# Shaping a minibinder against a response regulator-like protein

A tryptophan just after a run of three glycines was the landmark of the starting site, with side chains from two binder helices gathered around it. The target was a putative two-component response regulator-like protein from Actinomycetes, possibly a single domain of it, and the binder was a 92-residue helical miniprotein. All structures and binding outcomes here were computed, not measured.

Target sequence: MDVAVLESLEVLRCGLETMLRRLEWISTLECHRNVEELFGALRARGGGWAADVVIVSCCAPDEIADDLRLTFPTSRILELVTRADPEHLAMAARTHADGYLMVHDITEATLDSTLRALIRGEMPMPAPVANYLLDRARSGDVPRSRHQPYFSPRERDVIALLLEGLSNRQIADKVGISLHSAKRHVSSVLNKVNSPSRAHFVAQMLRDDTVPAQRR

Starting binder: MSFVEAVLEDAREVFDDENADDDGEDGEEARRLFLEFAREFLRRNRPAYEEMVRQAPDREQLRLRIAQSLYIQFEYLFPDNDADEVYAYIAN

This is the structural model for those sequences.
Amino acid sequence: MDVAVLESLEVLRCGLETMLRRLEWISTLECHRNVEELFGALRARGGGWAADVVIVSCCAPDEIADDLRLTFPTSRILELVTRADPEHLAMAARTHADGYLMVHDITEATLDSTLRALIRGEMPMPAPVANYLLDRARSGDVPRSRHQPYFSPRERDVIALLLEGLSNRQIADKVGISLHSAKRHVSSVLNKVNSPSRAHFVAQMLRDDTVPAQRR
Amino acid sequence: MSFVEAVLEDAREVFDDENADDDGEDGEEARRLFLEFAREFLRRNRPAYEEMVRQAPDREQLRLRIAQSLYIQFEYLFPDNDADEVYAYIAN
């Protein structure tokens, strides 16, 4: 099994590395501070799909998590949740990870059992995360579930411009970002809805909208 | 059509959708460079994608996800679409 870790906090990153290296069934382990280090290492070896599990913290920016999902198409994402307060639980819920582990529960044994559950296709979920999601469902707050993907504020701006028919270059200019960043945001939106193209995405959004008016 | 050729067709569509404004000679070269990269990348990573195919419940979704991964890795590896860098990758 191949594992990548993206964690900016050095103490946690080193602790994870030490414990993960003791798991003999892990064939490769990469630990990086940030996405620039991860892709720098990928570039040095000519790219690859060497991660079966990507371990990330809930404090990672959403855009970086989305790029990781695009880079590793069949990987399971394990989200580390640092605190059980509503703010951290809300951030964790937005990433739509394949499993969760509270940082204070991390041991060699819990890492081993959690990783094995992910590979079997299970969704490890600590009680604080599960209770948060149940409370949202009971209170009538409709969570952005895996049926309705979460879109960041930047992604919502990009969606509006896509629906207006703007090109990536026009989107970059309008939003005030680089062309490369606009391409990544568009790719992330299309991936989240399993659309092969912006044309397909636009057609899908028009069919799903009961807007009666745009016949002219 | 083989799985590899199907992925490359999906990768062409992904590239063209992302780069629709680049229809000139530079756009044609960039597409060619990307597809040459994509073919070599698939060749180097054959054990990985064969395992993905074996485990995938939906092969068409897997094709799309692999095509998207090829595109994002190309953009990170060659942000300027430098032909010499791409050819150095292929030769090495």

Each round altered the baseline, the best design up to that point.

## Round 1: Y87F

It would seem that Y87F raised predicted affinity. Neither ring made steady target contact from this position in binder helix 4, so losing the hydroxyl had no direct explanation at the interface. Elsewhere, binder E75 gained a salt bridge to target K183, while binder E85 lost one to target R43. Y87F entered the baseline.

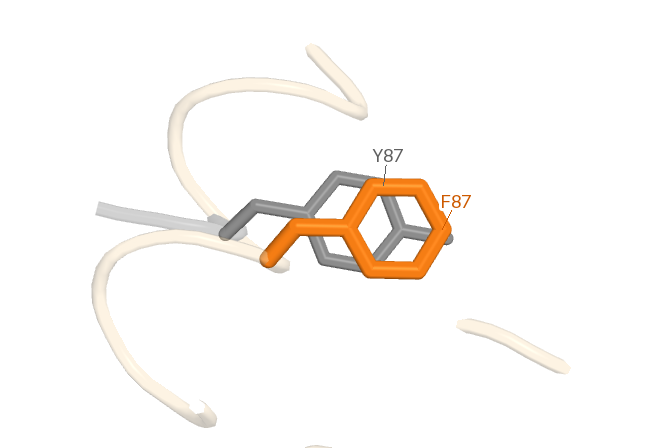
Y87F, with no target residue near enough to draw; close-ups show the old side chain in gray, the new in orange and target residues in blue. Dashes in these pictures mark polar contacts in a single prediction; the text follows the consensus of the predictions, so the two can differ.

## Round 2: D21E

D21E yielded a binder predicted to grip less firmly than the baseline. The aspartate, in a binder loop, had hydrogen-bonded to target S167. The longer glutamate only rested against S167, though it formed a salt bridge with target R169. The short hydrogen bond may have been worth more than that exposed charge pair.

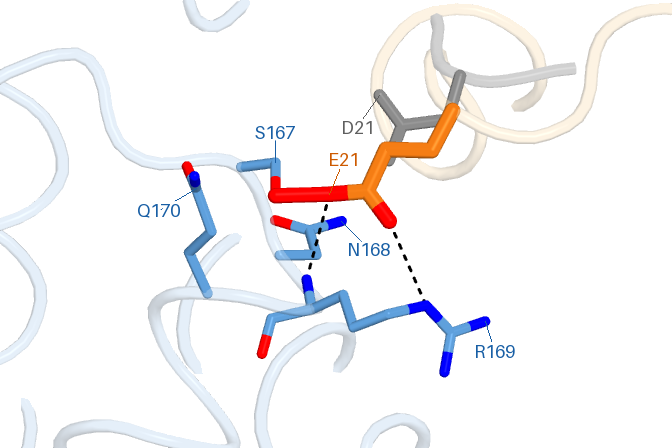
D21E beside target S167, N168, R169 and Q170.

## Round 3: M52E

M52E was predicted to reduce affinity sharply. The methionine in binder helix 2 had lain against target W49, P73 and T74, whereas the variant found no reliable binding arrangement. This largely nonpolar patch probably could not repay the cost of stripping water from a carboxylate.

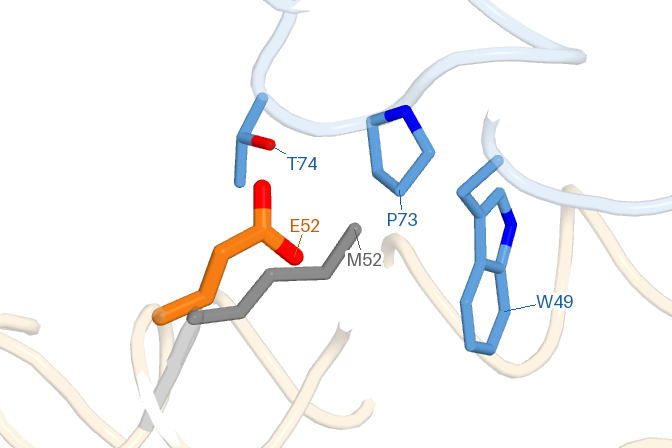
M52E laid onto the earlier pose, with target W49, P73 and T74.

## Round 4: I66E

Within the binder, I66E greatly decreased predicted affinity. The isoleucine in helix 3 had leaned on target W49, and with glutamate the complex could not be modelled confidently. Again, the likely cause was a charge placed where a hydrophobic side chain had covered the tryptophan.

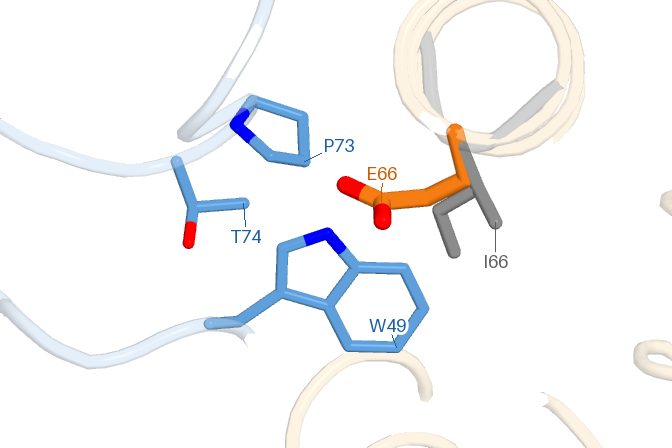
I66E laid onto the earlier pose, with target W49, P73 and T74.

## Round 5: R65T

The binder bearing R65T was expected to stick less well than the baseline. From helix 3, the arginine had touched target P73 and hydrogen-bonded to target N191 and N194. Threonine kept only a bond to N191, presumably for lack of reach. The binder also shifted, and its D17 lost a salt bridge to target R198.

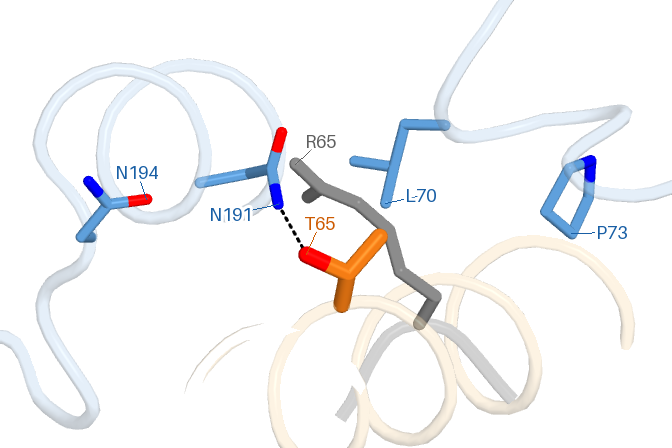
R65T among target L70, P73, N191 and N194.

## Round 6: D17A, Y71M and L77E

Together, D17A, Y71M and L77E seemed to hurt predicted binding. In binder helix 1, alanine gave up the aspartate's salt bridge and hydrogen bonds with target R198. In helix 3, M71 only grazed the target, much as tyrosine had. Binder E77 met target F39, an unpromising partner for a charge, where leucine had touched target R43 and G46. The pose moved too, and no single change could be blamed.

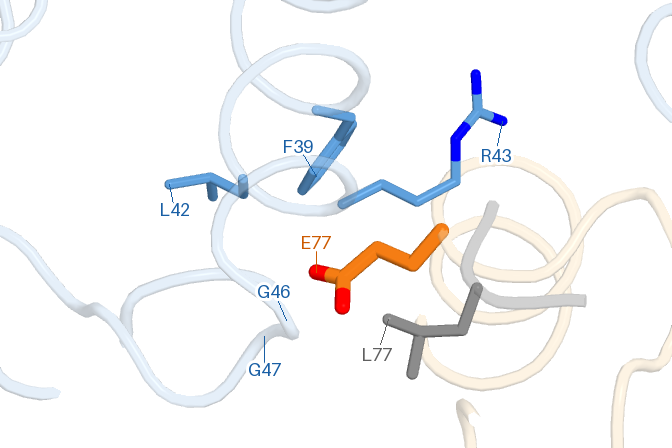
L77E near target F39, L42, R43, G46 and G47.

## Round 7: R65H

R65H appeared to leave predicted affinity lower. Histidine kept a hydrogen bond to target N191 and contacted target R69 and L70, but lost target N194 and P73. The binder shifted much as it had with threonine. Both results suggested that arginine's length and multiple hydrogen-bond donors suited this position.

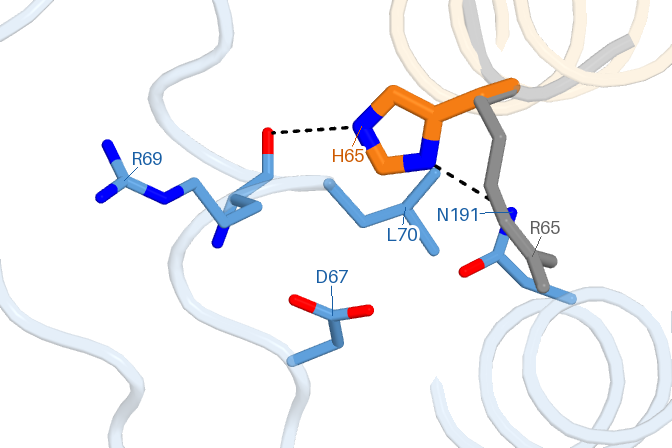
R65H with target D67, R69, L70 and N191, the old binder laid onto the new pose.

## Round 8: Y76M

Y76M gave a binder predicted to hold the target more firmly. The tyrosine in helix 3 had rested on target F39, with a backbone hydrogen bond to target R43. Methionine lay among target V35, E36, F39 and R184, its flexibility perhaps easing the fit.

The binder repositioned, bringing its F41, N45 and A48 onto target P73. It also lost the salt bridge from its D17 to target R198, which was therefore apparently dispensable. Y76M was carried forward.

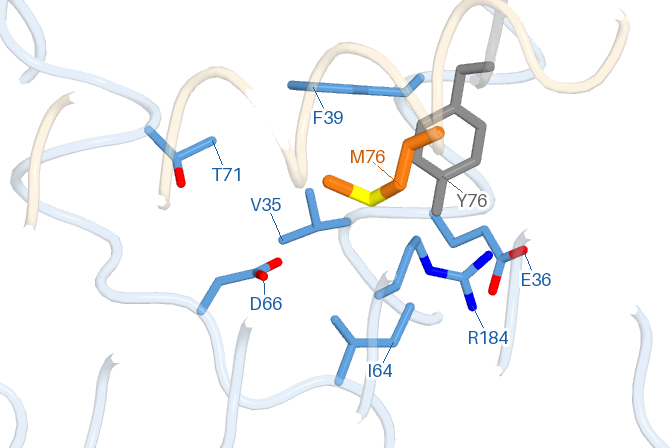
Y76M with target V35, E36, F39 and R184 among its neighbours.

## Round 9: E18I

E18I was roughly neutral for predicted affinity. The glutamate side chain in binder helix 1 had hydrogen-bonded to target N168 and S187. Isoleucine could not, but it kept the backbone bond to N168 and leaned on target K183. New salt bridges, from binder D21 to target R198 and binder D22 to target K183, may have compensated. The baseline kept E18.

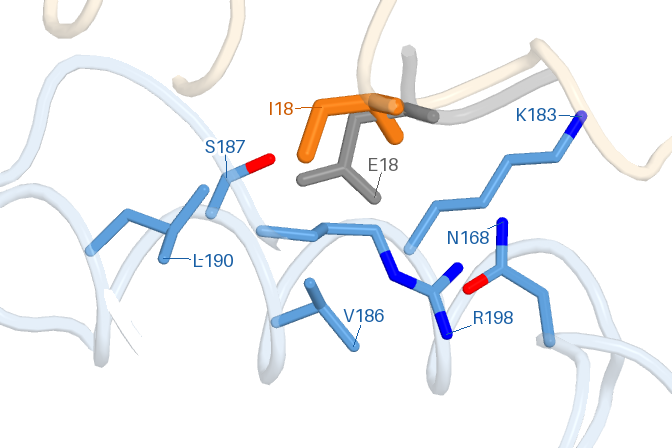
E18I near target N168, K183, V186 and S187.

## Round 10: D21E, A48D and L64N

Combining D21E, A48D and L64N decreased predicted affinity. Binder E21 touched target S167, D48 in helix 2 met target P73 and T74, and N64 in helix 3 stayed on target P196. Contact was thus preserved, but two polar groups now faced proline rings, which offer no hydrogen-bond donor. That mismatch may have contributed, although D21E had already fared worse alone.

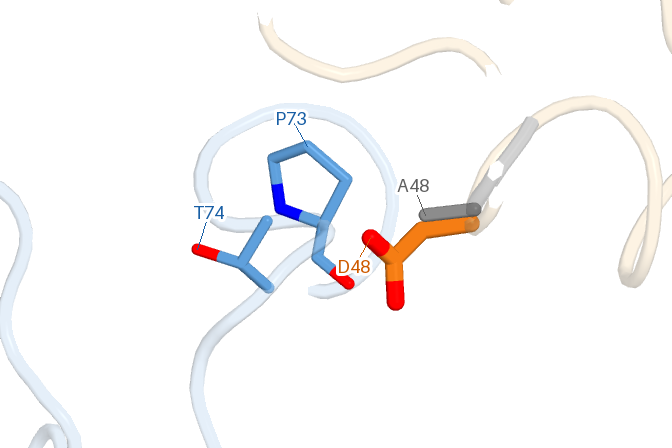
A48D beside target P73 and T74.

## Round 11: E18W, R65S and Q68N

The binder bearing E18W, R65S and Q68N was predicted to stick far worse than the baseline. Binder W18 spread over target N168, V186, S187 and R198, without glutamate's side-chain hydrogen bonds. In helix 3, the shorter S65 and N68 both lost hydrogen bonds to target N191, and N68 also missed the backbone of target S195. Since position 18 had tolerated isoleucine, the shortening was a plausible cause, though tryptophan's bulk could not be excluded.

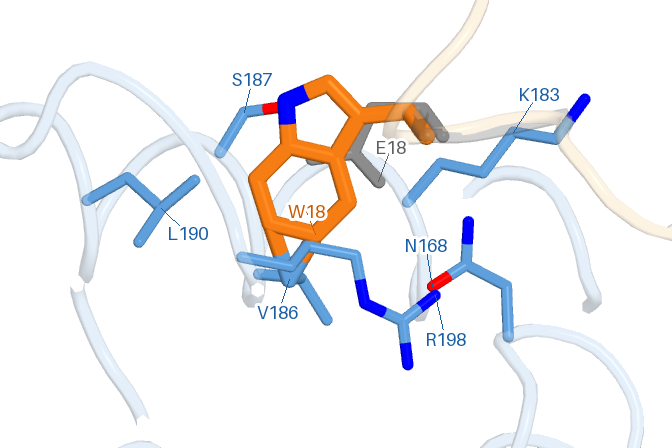
E18W among target N168, V186, S187 and R198.

## Round 12: N45Q, A48M and E75Q

N45Q, A48M and E75Q together seemed to harm predicted binding severely. Binder N45 and A48 had sat against target P73, and binder E75 against target K183. The variant produced no trustworthy complex. Larger side chains may have crowded the proline, or removing the negative charge near the lysine may have mattered.

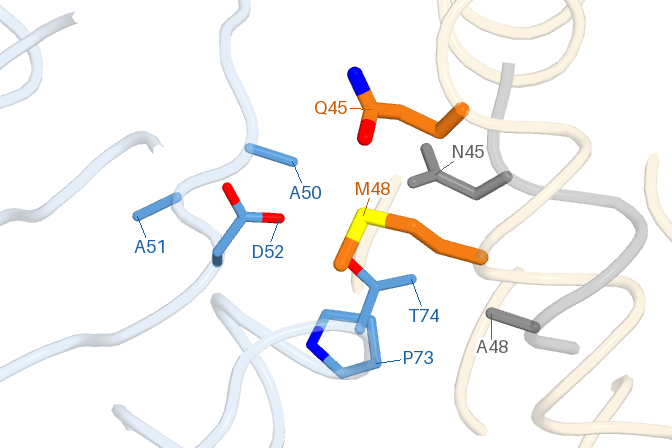
A48M and N45Q near target A50, A51, D52, P73 and T74.

## Round 13: L62F, I72A and L77Q

It would seem that L62F, I72A and L77Q, all in binder helix 3, lowered predicted affinity. F62 made fuller contact with target L70, and Q77 kept leucine's contacts with target F39 and R43. A72, however, no longer reached target S187 and S188. That lost packing was one plausible cost, and a polar amide against F39 another.

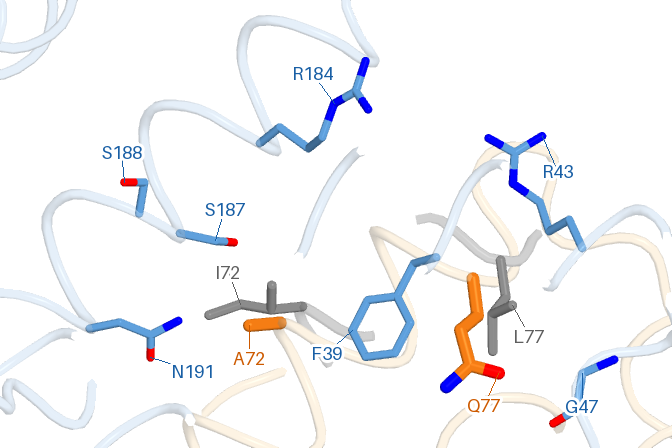
L77Q and I72A with target F39, R43, S187 and S188.

## Round 14: Q61R, Q68R and M76Y

Q61R, Q68R and M76Y yielded a binder predicted to grip more firmly than the baseline. Binder R61 touched target N194, as glutamine had. Binder R68 gave up a hydrogen bond to target N191 but stretched along L190 and N191 to bond with the backbones of S195 and P196, whose carbonyls suit arginine's donors. The restored binder Y76 kept methionine's neighbours and added a hydrogen bond to target E63.

All three were carried forward. The design now differed from the round 1 baseline only by the two arginines, which suggested that one or both helped.

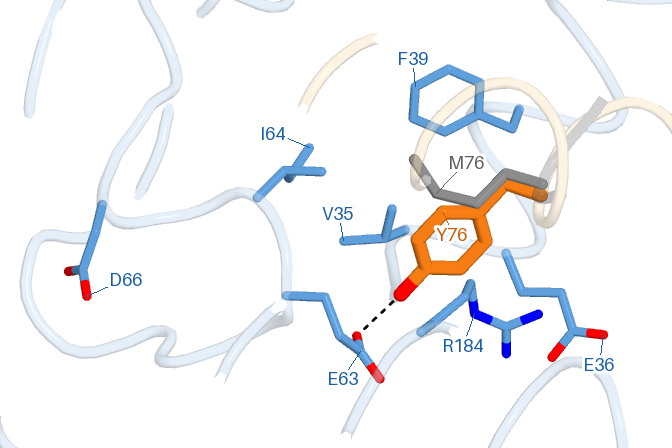
M76Y with target V35, E36, F39, E63 and R184.

## Round 15: L77A

L77A was predicted to reduce affinity. The leucine in binder helix 3 had nestled against target F39, L42 and R43. Alanine kept only the backbone hydrogen bond to R43, probably leaving this hydrophobic surface poorly covered.

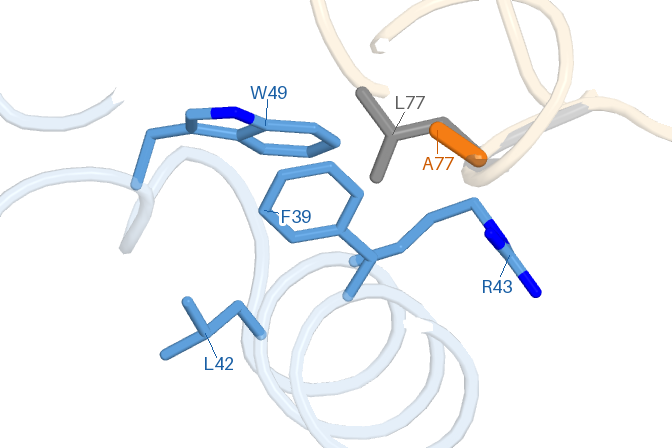
L77A near target F39, L42, R43 and W49.

## What this target wants

The round 14 design was the best overall, with a confidently modelled interface and far better predicted binding than the start. Its net changes were Q61R, Q68R and Y87F.

Final binder: MSFVEAVLEDAREVFDDENADDDGEDGEEARRLFLEFAREFLRRNRPAYEEMVRQAPDRERLRLRIARSLYIQFEYLFPDNDADEVFAYIAN

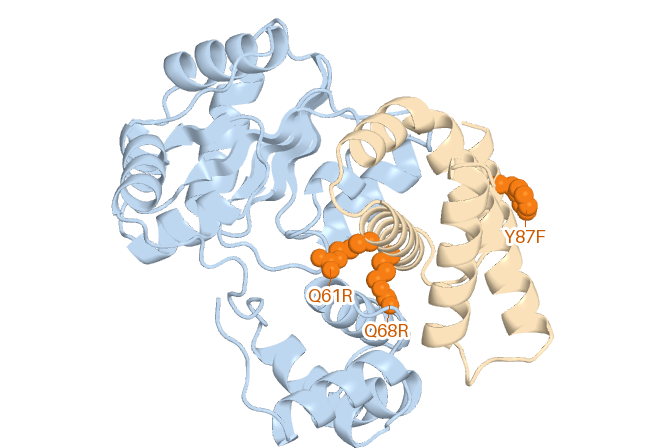
The final complex, with the target pale blue, the binder pale orange and side chains that differ from the start as orange spheres.

The predictions favored an interface carried by binder helix 3, supported by helix 2. They preferred hydrophobic side chains at binder positions 52 and 66, which began on target W49 but ended against target P73 and L70, respectively. Around target F39, they favored leucine at binder 77 and, at binder 76, either methionine or a tyrosine able to reach target E63.

Long hydrogen-bond donors suited the polar parts of the site. Arginine was preferred at binder 65, where it finally paired with target D67, and the best design used another at 68 to reach the backbone of target S195 and P196. Binder 21 did better with aspartate than glutamate, while 18 tolerated isoleucine.

The clearest things to avoid were negative charge at binder 52 or 66 and shorter side chains at 65 or 77. On the weaker evidence of combined changes, the predictions also favored keeping binder 45 and 48 small against target P73, and retaining binder L64, I72 and E75.